A binder at this site must cover greasy side chains without stranding the charged and polar groups among them. The target is a ThiamineS protein from Methanothrix, and the site spans a strand and a nearby helix, where leucines and a valine lie close to an arginine, acidic residues and backbone groups able to hydrogen-bond.

The target sequence is: MISVSVRIFAGVESERQLVLPEGTSYYEILDLLGINPETVAITRDGVPVPFNDLVLPGEIEIIRVVSAG

The starting binder is a nanobody: QVQLVESGGGLVQAGDSLRLSCAASGRIPDNSAVAWFRQAPGKEREFVAAIHWRYGIMYYADSVRGRFTISKDNAKNTVNLRMNSLKSEDTAIYYCAAEEEIKGIFGDDEEEYDYWGQGTQVTVSS

Folding the sequences together gives this model.
Amino acid sequence: MISVSVRIFAGVESERQLVLPEGTSYYEILDLLGINPETVAITRDGVPVPFNDLVLPGEIEIIRVVSAG
Amino acid sequence: QVQLVESGGGLVQAGDSLRLSCAASGRIPDNSAVAWFRQAPGKEREFVAAIHWRYGIMYYADSVRGRFTISKDNAKNTVNLRMNSLKSEDTAIYYCAAEEEIKGIFGDDEEEYDYWGQGTQVTVSS
């Protein structure tokens, strides 16, 4: 099992501490949280991660990607 | 439809461990959340822990994190709550609940849960 602290910056800051099976992808976290993957980026230690990557222990940030429009 | 039946409640002393079980009758959909809530006398019902039925991703209330462990057994169609280091403030009726289709943020909003068990009493004596 993997512990991940997820910080969500979608206008209002929130945090979720999740416990995951090994082999969980970042897509599954977004799906679980009801977050549209097209609207956000995920960073780990300030570095963007591909959503297909398997989640590693630690802290991630989910940041709303605001495009001009 | 899913029916939920809790078991495993009882009277224990502070510091003891206890294991609750939630047996579901009927199929739990893959994108379901199954959770434990509890209600102490004179208080509003509160979230304890949730698990995603397919992904097995778990979320805990701050008050129980590190002491309680939620788990699932898809083959037995059950969700369990192992409660360690019990305190008197853990005294409550514990309810199993299921959200048939997750529509919002996973876990802690009781209004999102469609099916509820009858509850099982846990009493922790000091």

Numbering runs sequentially along each chain and follows no antibody scheme. All structures and binding outcomes here are computed predictions, with no affinity measurements behind them.

At the start, the binder's CDR2 makes most of the contacts. Its H52 rests on target L32, Y55 on target E28 and D31, and I57 on target L18, L20 and L32, while M58 and Y59 lie along the target's strand. From the framework, Y60 touches target V19 and R65 touches target Q17. In CDR3, I105, F106 and D108 all meet target R16, and F106 also reaches target L32. Each mutant is made from the best design so far, called the template, and compared with it.

With I105K/F106L, predicted affinity falls sharply. In the template, I105 lies against target R16, while F106 hydrogen-bonds to that arginine through its backbone and covers target L32. The mutant has no reliable pose, so its contacts are unknown. Lysine may be repelled by the arginine, and leucine may be a poor substitute for a flat ring.

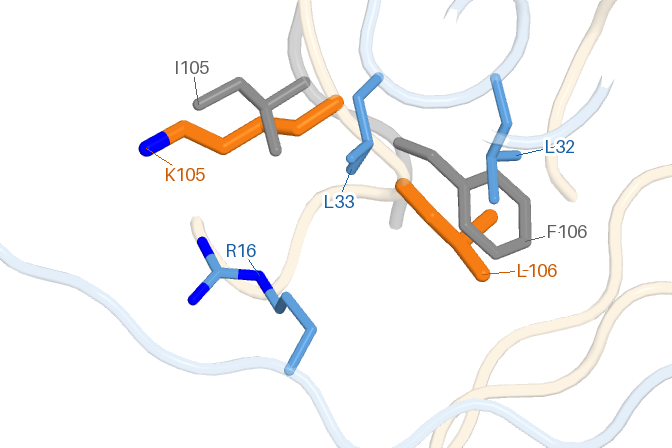
Close-up of I105K/F106L with target R16, L32 and L33, showing old side chains in gray, new ones in orange and target residues in blue. These views use one predicted model apiece and draw its polar contacts as dashes; the text counts only contacts that most of the models share.

Y59I/F106I is expected to be a much weaker binder and cannot be placed with confidence. It removes the ring of Y59 from target R16 and L18, and that of F106 from target L32. Isoleucine is hydrophobic too, but it branches near the backbone and may fit neither space.

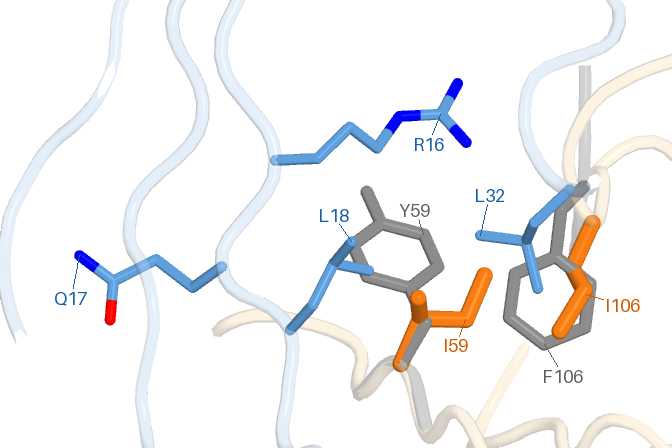
Y59I/F106I laid onto the template's pose, with target R16, Q17, L18 and L32.

Predicted affinity rises for P29A/Y59D. Position 29, in CDR1, has no lasting target contact as either residue. Where Y59 only packed against target R16 and L18, D59 forms a salt bridge with the arginine and still touches the leucine. The binder's D108 loses its own bridge to R16, so the arginine in effect changes partners. The new pairing is a plausible source of the gain, though P29A is not tested separately. This mutant becomes the template.

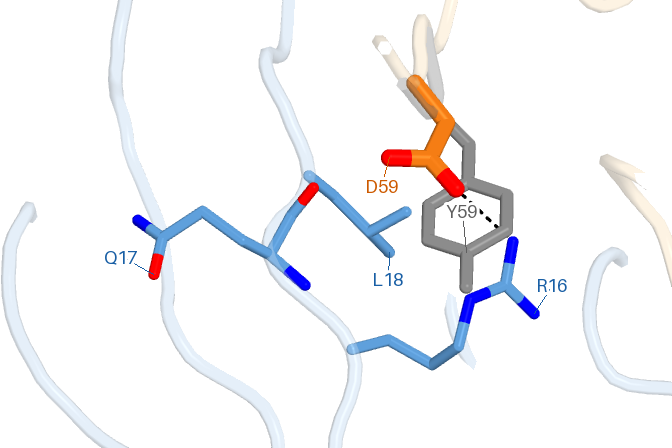
Y59D beside target R16, Q17 and L18.

M58V/F106I brings a steep fall in predicted affinity, with no dependable pose. In the template, M58 lies over target M1 and V19 and makes a backbone-to-backbone hydrogen bond with V19. Valine could keep that bond in principle but has less reach. Since F106 also loses its ring, the fall cannot be assigned to position 58.

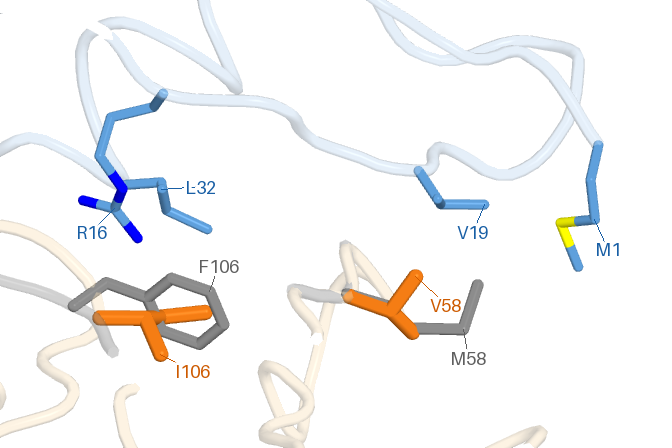
M58V/F106I laid onto the template's pose, with target M1, R16, V19 and L32.

Y55I/M58W is also expected to bind far more weakly, and its position on the target is uncertain. Y55 lies along the target's helix and hydrogen-bonds to D31 there, which an isoleucine side chain cannot do. Tryptophan, meanwhile, puts a rigid double ring where flexible methionine met target M1 and V19. Either change could disturb CDR2.

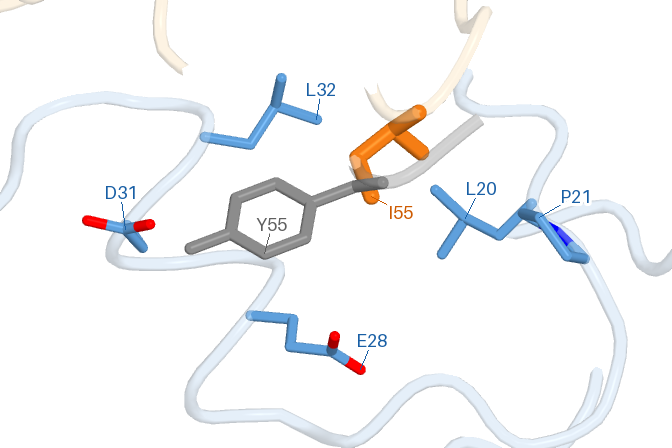
Y55I with target L20, P21, E28, D31 and L32.

M58E/I102Q is expected to be a stronger binder. E58 keeps methionine's packing on target M1 and V19 and its backbone bond to V19, probably because glutamate also has a flexible hydrocarbon stem. In CDR3, I102 had no persistent contact, whereas Q102 hydrogen-bonds to the backbone of target L32. A contact between the binder's I57 and target E28 disappears. The added hydrogen bond is an attractive explanation, but the two changes are not separated, and both pass into the new template.

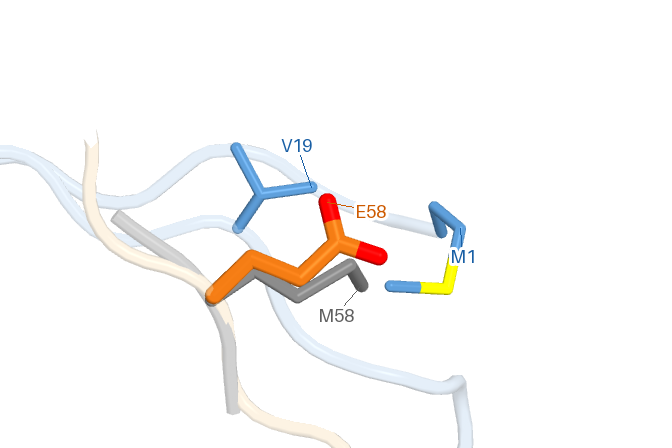
M58E next to target M1 and V19.

For Y55D/G107L, predicted affinity drops a long way and no trustworthy pose emerges. Aspartate puts a negative charge where Y55 met the target's acidic E28 and D31, so repulsion is likely. G107 only grazes target R16, but a leucine there could crowd the loop or restrict its backbone.

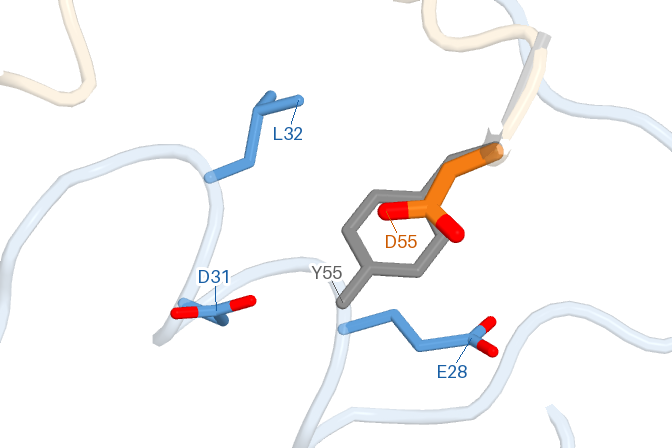
Y55D laid onto the template's pose, with target E28, D31 and L32.

E58D/G104L is expected to be a far weaker binder, again without a settled pose. Aspartate keeps the charge of E58 but shortens the stem available to target M1 and V19. G104 makes only glancing contact with target L32, and may leave little room for leucine. Even a change as conservative as E58D cannot be judged when a loop glycine is replaced alongside it.

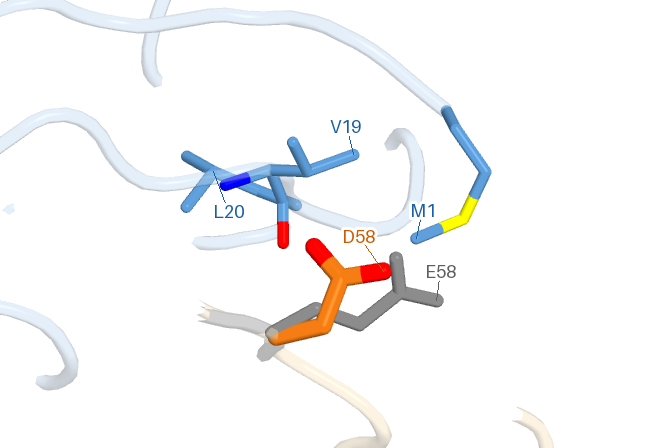
E58D laid onto the template's pose, with target M1, V19 and L20.

Predicted affinity falls heavily with E58F/F106E, whose contacts cannot be established. The ring and the charge trade places: phenylalanine replaces the flexible chain over target M1 and V19, and glutamate replaces the ring on target L32. Although target R16 is nearby, a carboxylate would presumably be costly to bury against leucine.

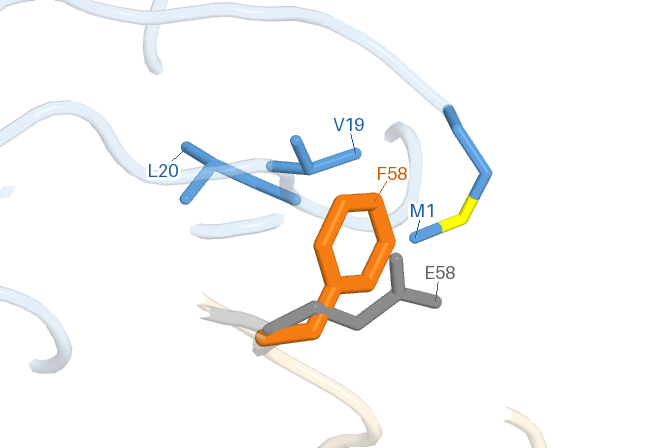
E58F laid onto the template's pose, with target M1, V19 and L20.

With I57V/I105P, predicted affinity rises. V57 is one carbon smaller than isoleucine yet still reaches target L18, L20 and L32. I105 was by now only brushing target R16, L32 and L33, whereas P105 settles against L33. On target L32, the binder's Y55 gains a contact and H52 loses one. Proline may steady CDR3 and valine may allow a closer fit, though their shares are unknown. This is the new template, and in it F106 also makes a backbone-to-backbone hydrogen bond with target L32.

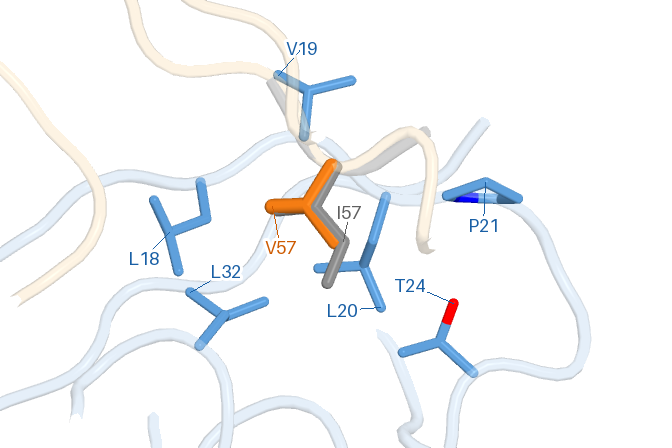
I57V among target L18, V19, L20, P21, T24 and L32.

D30S/E58L leaves predicted affinity about the same. The binder's position 30 makes no regular target contact before or after. L58 reproduces the packing of E58 on target M1 and V19 and its backbone bond to V19. Methionine, glutamate and leucine all make these contacts, which suggests that charge matters little here. The template keeps D30 and E58.

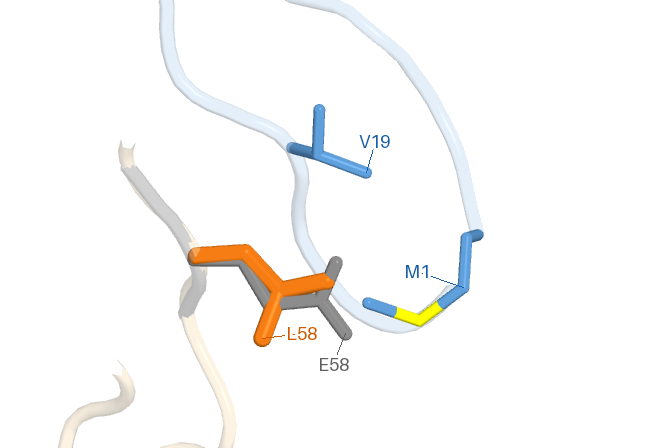
E58L beside target M1 and V19.

P105V/F106I is expected to be a much weaker binder, and no convincing pose is found. Valine might still touch target L33, but lacks proline's constraint on the backbone. Isoleucine removes the ring from target L32 and may also shift the backbone through which F106 bonds to target R16 and L32.

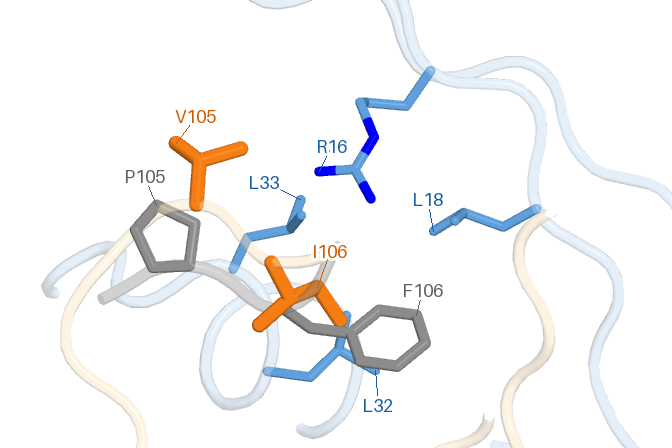
P105V/F106I laid onto the template's pose, with target R16, L18, L32 and L33.

Predicted affinity falls with N31Q/Y55V. The binder's N31 only skims target D31, and Q31 has no consistent contact. Y55 spans target E28, D31 and L32 and hydrogen-bonds to D31, but V55 reaches only E28. The binder's R54 gains a salt bridge to target D31, apparently too little to make up for the lost coverage and hydrogen bond.

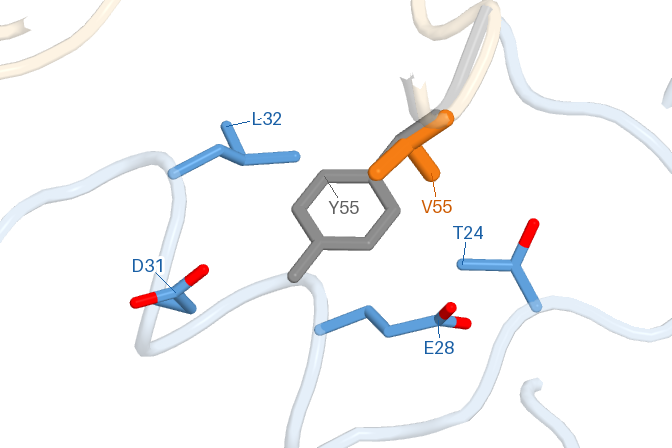
Y55V with target T24, E28, D31 and L32.

Y55N/P105Y produces a large fall in predicted affinity and leaves the pose in doubt. Asparagine can donate a hydrogen bond, but probably lacks the length and surface with which Y55 covers the target's helix. Tyrosine at 105 both frees the backbone and adds bulk where proline sat against target L33.

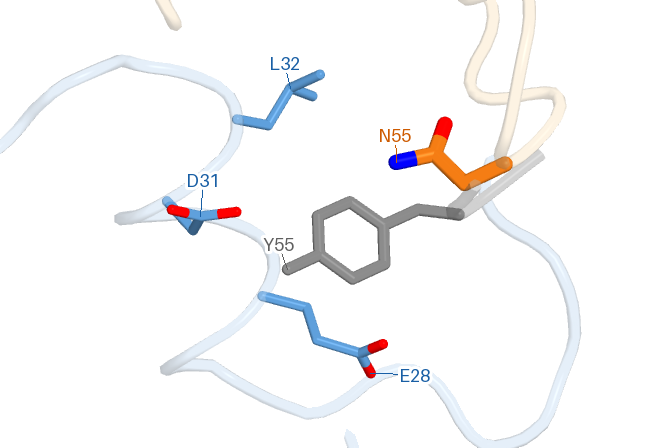
Y55N with target E28, D31 and L32.

D59L/P105W is expected to bind much more weakly. L59 cannot form the salt bridge with target R16 and makes only faint contact with R16, Q17 and L18. W105 rests on target I8 instead of L33. The binder's F106 gains contact with target L18 but loses its backbone bond to L32, and R65 loses a hydrogen bond to the backbone of target Q17. The new hydrophobic contacts seem to come at the cost of well-placed polar ones.

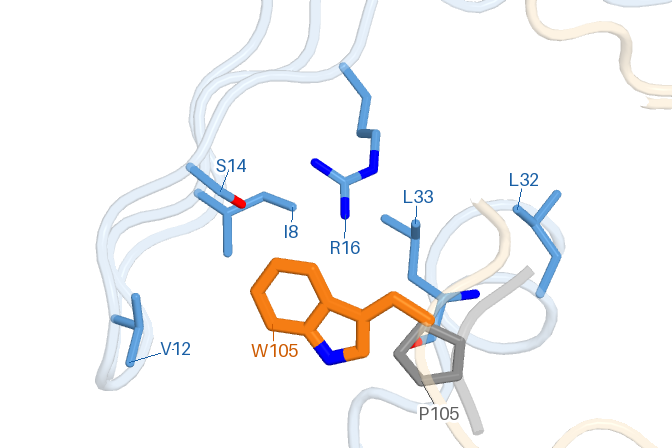
P105W with target I8, V12, S14, R16, L32 and L33.

With V57I/F106I, predicted affinity falls steeply and the pose is unresolved. This pair is informative because V57I merely restores the isoleucine that sat on target L18, L20 and L32 in earlier templates. Undoing that change may cost something, but the loss of the F106 ring from target L32 is the likelier cause of so large a fall.

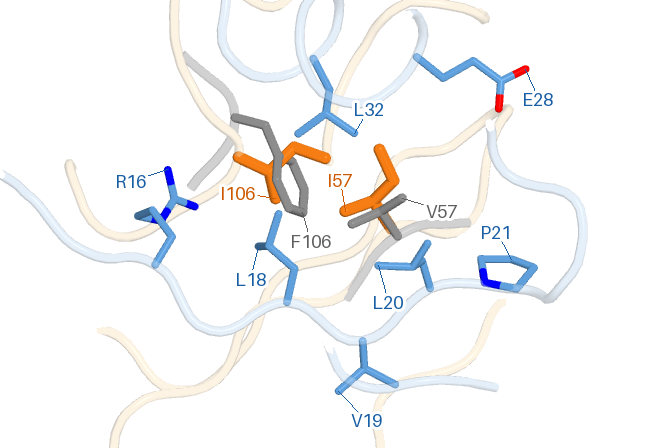
V57I/F106I laid onto the template's pose, with target R16, L18, V19, L20, P21, E28 and L32.

G56A/P105E is expected to be a weaker binder. A56, like glycine, lightly brushes target M1, V19 and P21. E105 keeps proline's contact with target L33 and adds a salt bridge to R16, so the contacts do not explain the fall. The cost may lie in loop shape, since both a glycine and a proline are replaced.

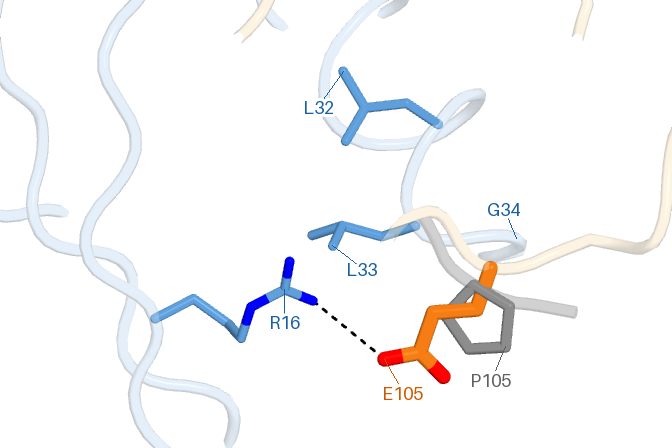
P105E with target R16, L32, L33 and G34.

For E58V/F106W, predicted affinity falls sharply, and the binder cannot be positioned reliably. Valine offers less reach than glutamate toward target M1 and V19. Tryptophan keeps position 106 aromatic, but may be too large to cover target L32 while preserving the backbone bonds to R16 and L32.

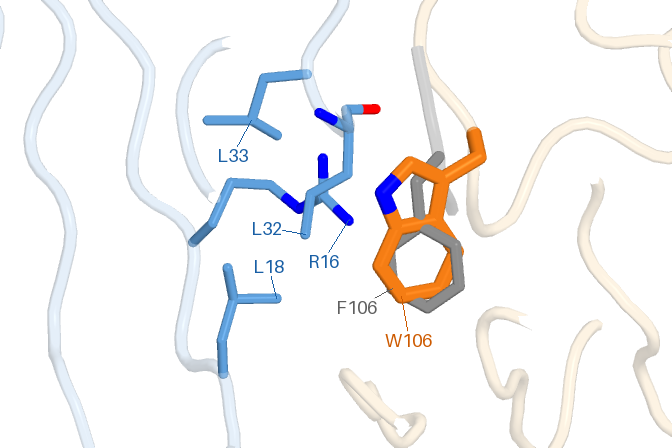
F106W laid onto the template's pose, with target R16, L18, L32 and L33.

The best design overall carries P29A/I57V/M58E/Y59D/I102Q/I105P. It is expected to be a far stronger binder than the starting nanobody, and its interface is predicted with confidence.

Its sequence is: QVQLVESGGGLVQAGDSLRLSCAASGRIADNSAVAWFRQAPGKEREFVAAIHWRYGVEDYADSVRGRFTISKDNAKNTVNLRMNSLKSEDTAIYYCAAEEEQKGPFGDDEEEYDYWGQGTQVTVSS

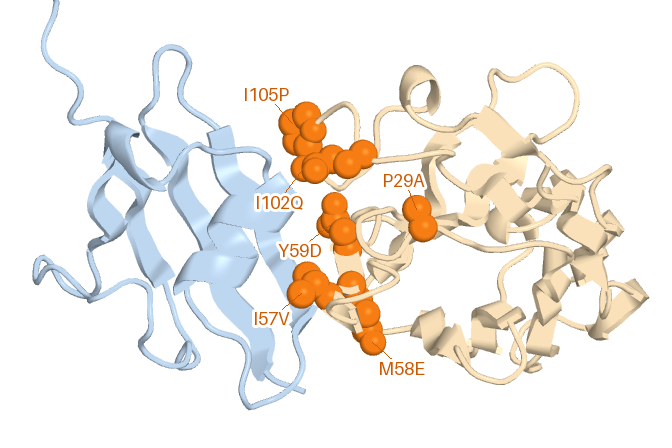
The whole final complex, with the target in pale blue, the binder in pale orange and side chains that differ from the start as orange spheres.

The predictions favor a binder that holds the target's strand and helix together, with close packing on the leucines and polar partners around them. Along the strand, that means a compact hydrophobic residue at binder position 57 for target L18, L20 and L32, and an aspartate at 59 for target R16. Position 58 bonds to target V19 through its backbone and accepts methionine, glutamate or leucine. The framework's Y60 and R65 add contacts to target V19 and Q17.

On the helix, the predictions favor tyrosine at binder position 55, spanning target E28, D31 and L32, and phenylalanine at 106, covering target L32 while its backbone bonds to R16 and L32. Every mutant that replaces either ring has lower predicted affinity. Proline at 105 suits target L33, and glutamine at 102 offers a hydrogen bond to the helix backbone, which in the final model goes to target D31.

Besides losing those rings, the changes to avoid are short or aromatic side chains at 58, large aromatics or charges at 105, and leucine in place of the CDR3 glycines. Because every mutant carries two changes, these cautions are inferences. Nor does an extra salt bridge or hydrophobic contact guarantee a gain: predicted affinity rises here when new contacts arrive with the packing on target L32 and the backbone hydrogen bonds still in place.